# A nanobody on the helices of a LexA-type protein

Let us begin with the surface that the binder covered: two helical stretches and an adjoining loop, where charged side chains surround a nonpolar patch of phenylalanine, alanine and methionine. It belongs to a LexA repressor DNA-binding domain-containing protein from Paenibacillus.

Here is the target: MTTKSIADKPLSRRQQEVYDFIADFIDSKGYGPSIREIADAFMFESPSSAFSHVDMLIRKGYLNHKAGGVRTLSLTDKSGRRIAMVSQAGVMEWIAQQSNQHAKDAAVYALLTDLQDGIQTGRIC

And here is the starting nanobody, 115 residues long: QLQLVESGGGLVQAGGSMRLSCAASRNVEHYTMGWHRQAPGKQRELVAKGYSDKTKYADSVKGRFTISRDNTKNTVYLQMNSLKVEDTAVYYCAAGKYATNAPYWGQGTQVTVSS

A model of the two together, with the target as the first chain:
Amino acid sequence: MTTKSIADKPLSRRQQEVYDFIADFIDSKGYGPSIREIADAFMFESPSSAFSHVDMLIRKGYLNHKAGGVRTLSLTDKSGRRIAMVSQAGVMEWIAQQSNQHAKDAAVYALLTDLQDGIQTGRIC
Amino acid sequence: QLQLVESGGGLVQAGGSMRLSCAASRNVEHYTMGWHRQAPGKQRELVAKGYSDKTKYADSVKGRFTISRDNTKNTVYLQMNSLKVEDTAVYYCAAGKYATNAPYWGQGTQVTVSS
């Protein structure tokens, strides 16, 4: 007899509400909320309550988290709410195409080159 | 769209009590509901807000004001006791999905506390 893993269990109402807040926040801001912002949104008395909800969402497969960073929460594909992201490789390919199309326009070429350099050096993240 | 309509305001003598009501156009059980006020010449300030069993009050009204709700009537209340002249303001009902965001507002109800 196979026991259902925690990743297979549906979200509780509260867990769904916290997930929806995180998803809405990312949709509007482009980055994940801090633990403090989650606690404030739900009037949690302590950050540990917000952290516990986030941890459960990660364990259930709804969120990813980069350890040691601030605002590193992101959505997974599990709910279908993951916002579309552009890849760095795709952006760089598009820049190269525009540079070729505008090779004789010095101002446009310089701007595209500066943008490309900013992405490659991490000055633009 | 969520619509909010306040009622219950008026004139009251200092030391008196008054209850404000806020009727919502639909179920608000999972909304943060709140009351704000704006006195003449002052900025609008939070008075009280509640979500689930959690409440928060401005320090100036703690112990005197109580926010409550009846989800079967889609109505939120502000019970105001021991009223002071300083409580004179337009009172607004506000609602949002989260405690940090309140996109829905009523038109307000005047509360005037006379000495």

Every structure and binding effect I describe was predicted, and none was measured. Numbering runs sequentially along each chain and follows no antibody scheme. Each candidate was made from the running best and compared with it.

## CDR3 and CDR2 across the patch

The first candidate carried Y98V in CDR3. The tyrosine lay against target F21, A41 and F42, and hydrogen-bonded to D24 and the backbone of F21. The mutation severely compromised predicted affinity. No reliable bound arrangement emerged, perhaps because valine can neither span that patch nor make those hydrogen bonds.

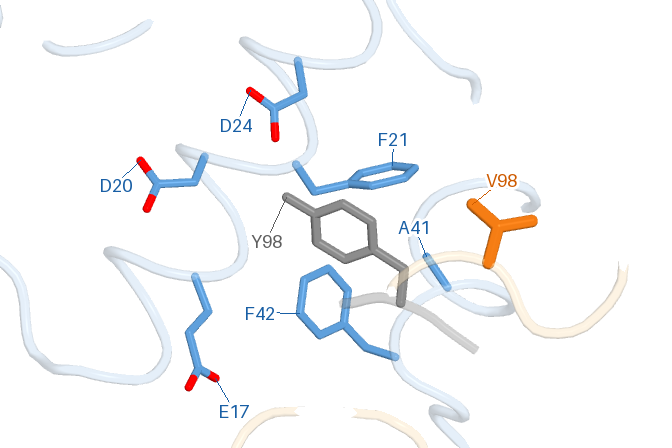
Y98V is laid onto the earlier pose, with the old side chain gray, the new one orange and target residues, including F21, D24, A41 and F42, blue. The close-ups each come from a single predicted structure, whose polar contacts are dashed; the text follows the consensus of the predictions, so the two can differ.

Next came K54R with A99G. Binder K54 touched target M43 and formed a salt bridge with E45, while binder A99 rested on target A41 and M43, bonding backbone to backbone with A41. With both mutations, affinity was expected to fall steeply. The binder could not be placed with confidence, and the pairing hid which change was responsible.

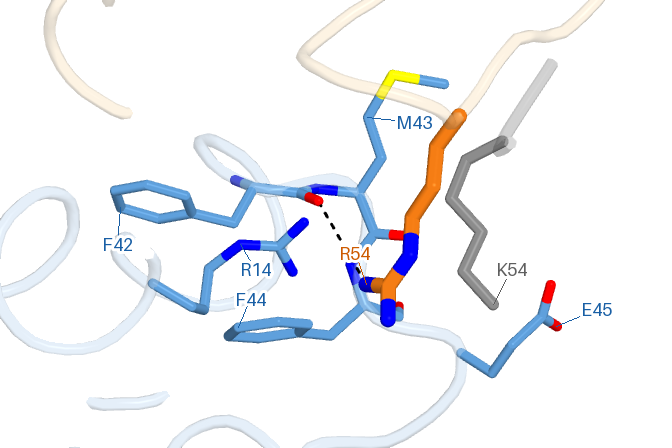
K54R is shown with target F42, M43, F44 and E45.

T55R changed a CDR2 threonine that only grazed target M43. In the model, this variant seemed to bind about as strongly as the running best, still the starting design, and was not kept. Arginine also just grazed M43, suggesting a peripheral position.

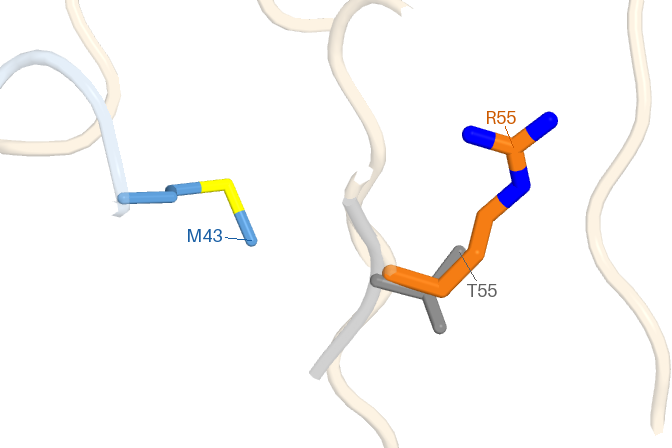
T55R appears beside target M43.

Now consider Y51Q, at a CDR2 tyrosine that hydrogen-bonded to target E17. Carrying it, the binder was improved in predicted binding and became the running best. Glutamine bonded to the backbone of target A41 and leaned on F42. Its slim, flexible side chain probably reached a backbone partner that the ring could not.

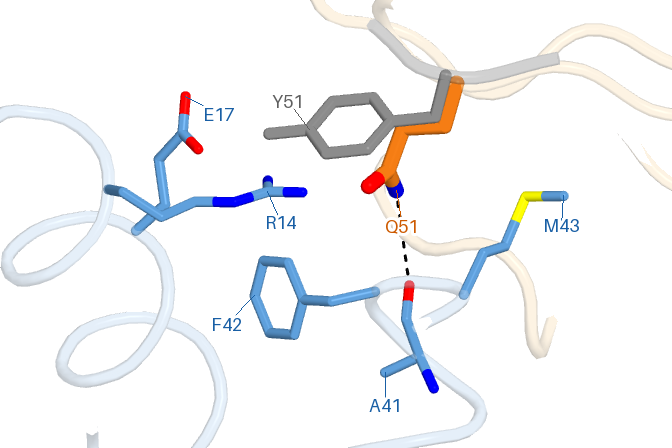
Y51Q is shown among target R14, E17, A41 and F42.

T55V returned to the threonine at the fringe of target M43. Given this mutation, the model expected essentially unaltered binding, so threonine stayed. Valine made the same faint contact, and apparently neither charge nor a hydroxyl mattered much here.

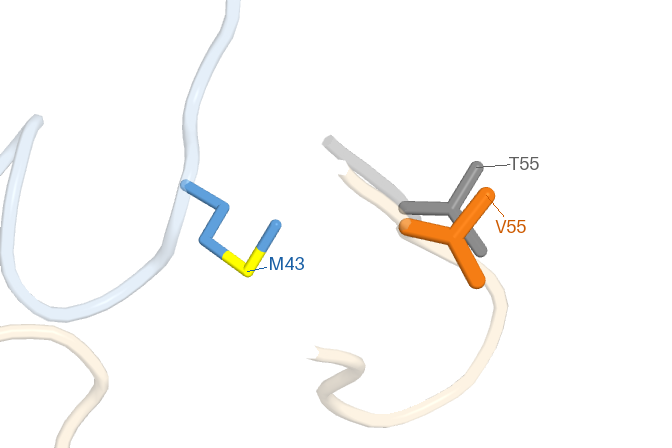
T55V appears beside target M43.

Y98K replaced the tyrosine that covered target F21, A41 and F42 and bonded to D24. According to the structural model, it greatly decreased binding. No trustworthy pose remained. With both valine and lysine faring badly, I infer that the site favored a broad ring tipped with a hydroxyl.

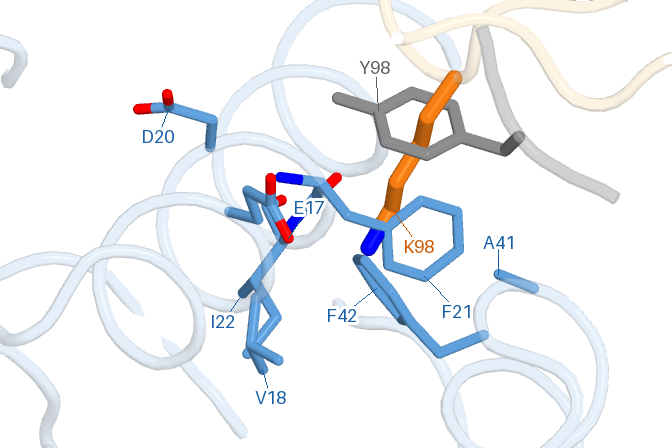
Y98K is laid onto the earlier pose near target D20, F21, A41 and F42.

## Around the target's M43 and A41

K49E reversed the charge of a CDR2 lysine lying against target M43. The mutation badly compromised computed affinity. The model found no convincing placement. Glutamate offers less hydrocarbon to a methionine, and its charge may have been unwelcome on a surface with several acidic residues.

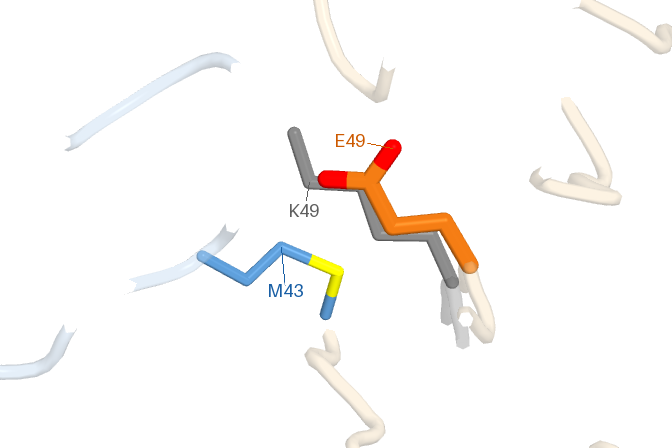
K49E is shown with target M43.

Another candidate combined K54A and A102L. By now binder K54 touched only target M43, and binder A102, in CDR3, had no lasting target contact. With this pair, affinity was predicted to rise, and both mutations entered the running best. Alanine kept the M43 contact, while leucine still found no steady partner. A methyl group apparently sufficed at position 54, but the contacts did not explain the gain, and neither mutation can claim it alone.

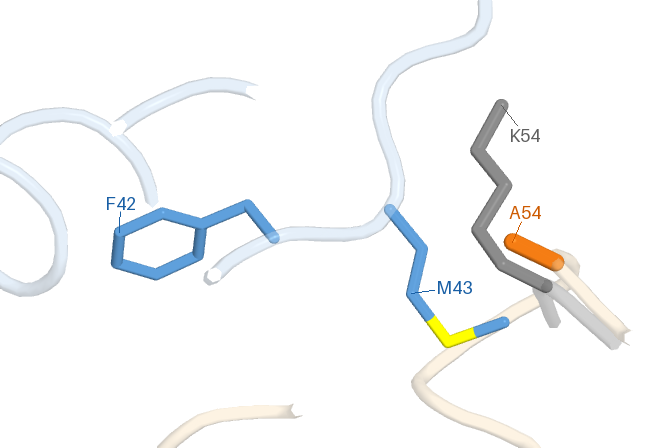
K54A appears with target F42 and M43.

G50I added a branched side chain to a CDR2 glycine that scarcely met target M43. The modelled variant seemed to bind about as strongly as the running best and was set aside. Isoleucine scarcely met M43 either, so its bulk presumably added little to the interface.

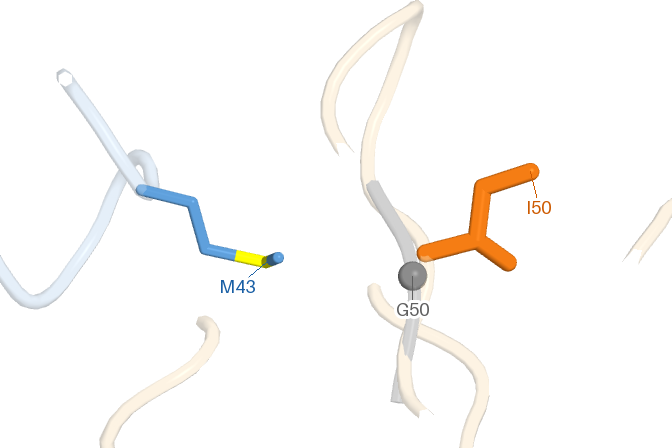
G50I is shown near target M43.

That same G50I was then paired with T100F, at a CDR3 threonine seated on target D40 and A41. Carrying both, the binder was heavily impaired in predicted binding. Isoleucine remained marginal, phenylalanine touched target F21 and A41 but left D40, and binder H30 gained contact with target E17. Since G50I alone had been neutral, suspicion fell on the ring, which may have shifted how the binder sat.

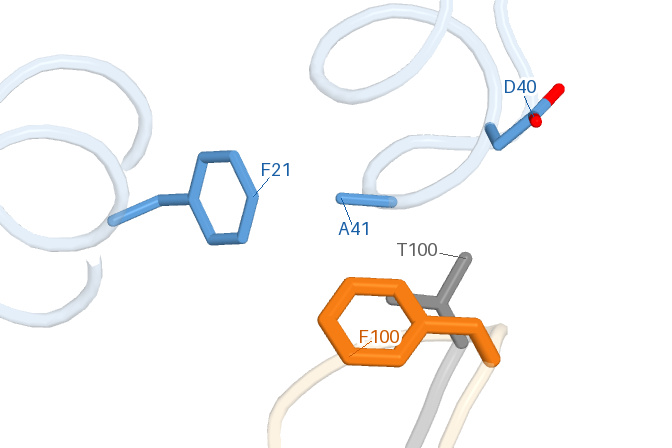
T100F is shown with target F21, D40 and A41.

A54G removed the methyl group resting on target M43. Given this mutation, the model expected diminished binding, and alanine stayed. Glycine hardly reached M43, so the cost plausibly came from lost packing or a looser loop.

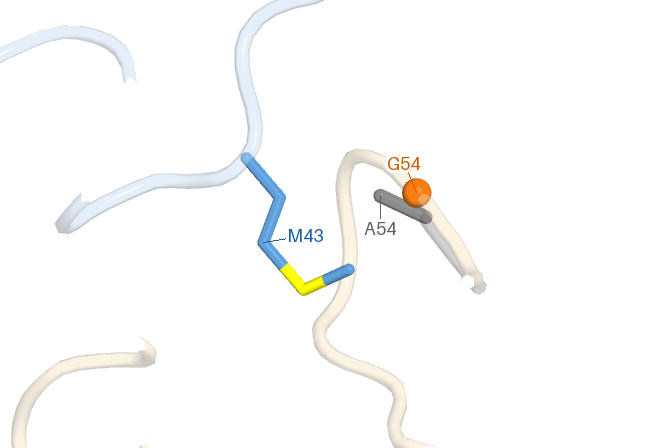
A54G appears beside target M43.

What about T100Y, alone, at the threonine against target D40 and A41? According to the structural model, it decreased binding sharply. Yet tyrosine kept both contacts and added target F21, while binder H30 again met target E17. Those contacts did not account for the loss, although both aromatic candidates suggested a position better suited to something small.

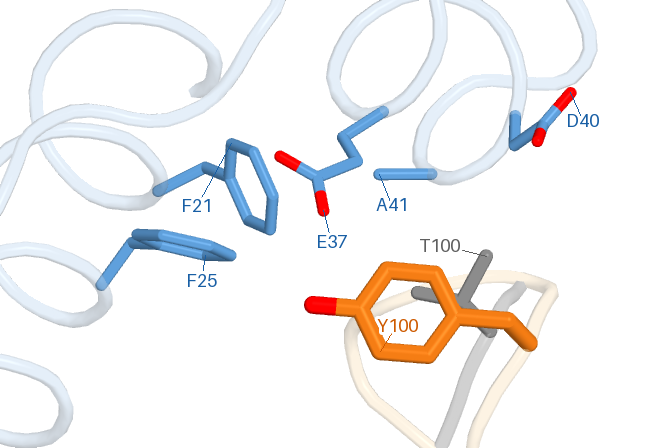
T100Y is shown among target F21, F25, E37, D40 and A41.

T32I altered a CDR1 threonine that brushed target M43. The mutation compromised predicted affinity. Isoleucine settled against M43, but binder Q51 lost its contact with target F42, its bond to the A41 backbone and a bond it had by then formed with target R14. The local gain seemingly disturbed a more valuable neighbor.

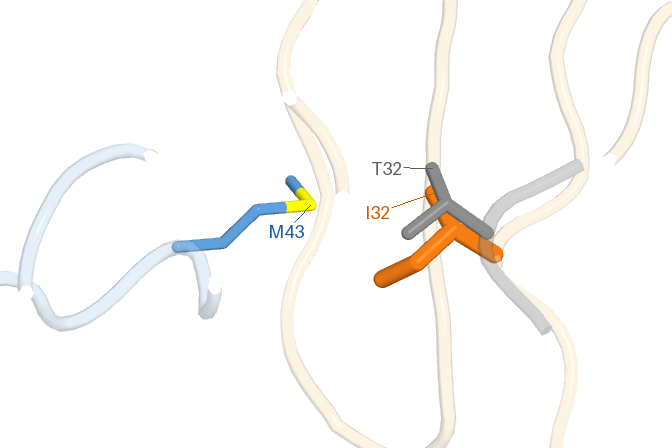
T32I appears with target M43.

A99G now came by itself, at the alanine that touched target A41 and M43 and shared a backbone hydrogen bond with A41. With glycine there, affinity was expected to fall a long way. That backbone bond survived, but the packing vanished, as did the bond from binder Q51 to target A41. The methyl group probably both filled space and steadied CDR3, which could also explain the earlier result with K54R.

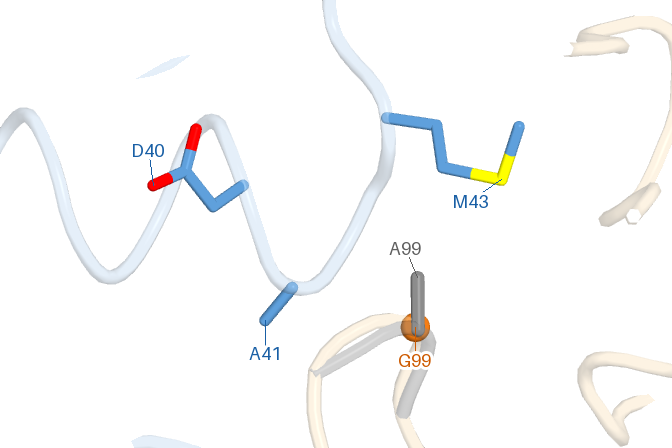
A99G is shown with target D40, A41 and M43.

## CDR2 and the target's helices

Q51W replaced the glutamine that bonded to target R14 and the A41 backbone and touched F42. The variant seemed, in the model, to bind far less strongly than the running best. Tryptophan lay against R14 and F42 but made neither hydrogen bond. As with the original tyrosine, a bulky ring appeared to serve less well than a slender amide.

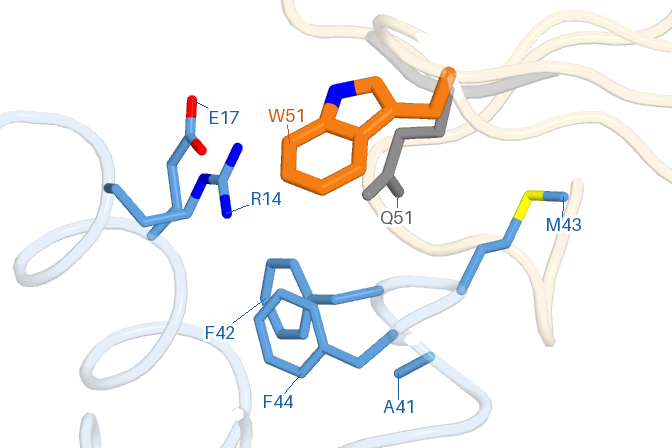
Q51W is shown among target R14, E17, A41 and F42.

S52Y changed the adjacent serine, which had no consistent contact with the target. Carrying it, the binder was improved in predicted binding, and the mutation was kept. Tyrosine lay along target R14 and E17 and hydrogen-bonded to E17. Its ring likely covered the hydrocarbon stems of those charged residues, beyond the reach of serine.

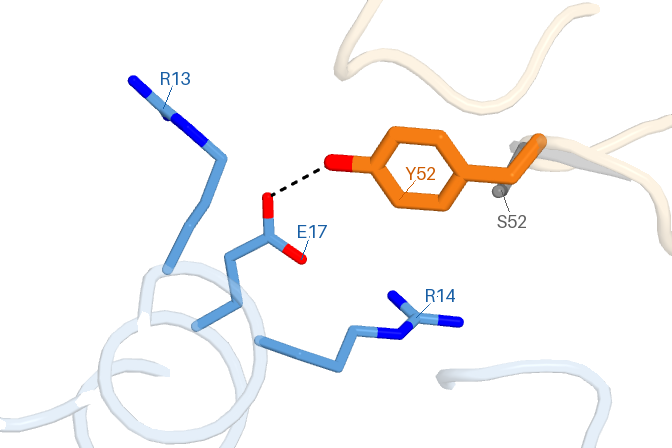
S52Y appears with target R13, R14 and E17.

## The interface as a whole

The best design overall carried Y51Q, S52Y, K54A and A102L. Its predicted binding was far better than that of the start, and its interface was modelled with confidence.

Here is its sequence: QLQLVESGGGLVQAGGSMRLSCAASRNVEHYTMGWHRQAPGKQRELVAKGQYDATKYADSVKGRFTISRDNTKNTVYLQMNSLKVEDTAVYYCAAGKYATNLPYWGQGTQVTVSS

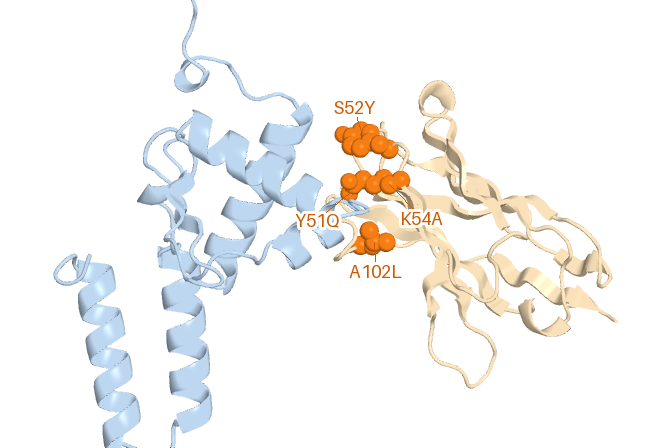
The whole final complex is shown with the target pale blue, the binder pale orange and the side chains that differ from the start as orange spheres.

So what did this target want? In CDR3, the predictions favored tyrosine at binder position 98, covering target F21, A41 and F42 and bonding to D24. Beside it they favored small residues, binder A99 and T100, close against target A41.

In CDR2, they favored glutamine at 51 for hydrogen bonds to target R14 and the A41 backbone, tyrosine at 52 against target R14 and E17, and lysine at 49 and alanine at 54 against target M43. Binder positions 50 and 55 tolerated the single mutations tried, without benefit.

The predictions argued against valine or lysine at binder position 98, aromatic rings at 51 or 100, glycine at 54 or 99, glutamate at 49 and isoleucine at 32. Extra bulk paid off where it reached uncovered surface from position 52, but elsewhere a new contact was no guarantee of better predicted binding.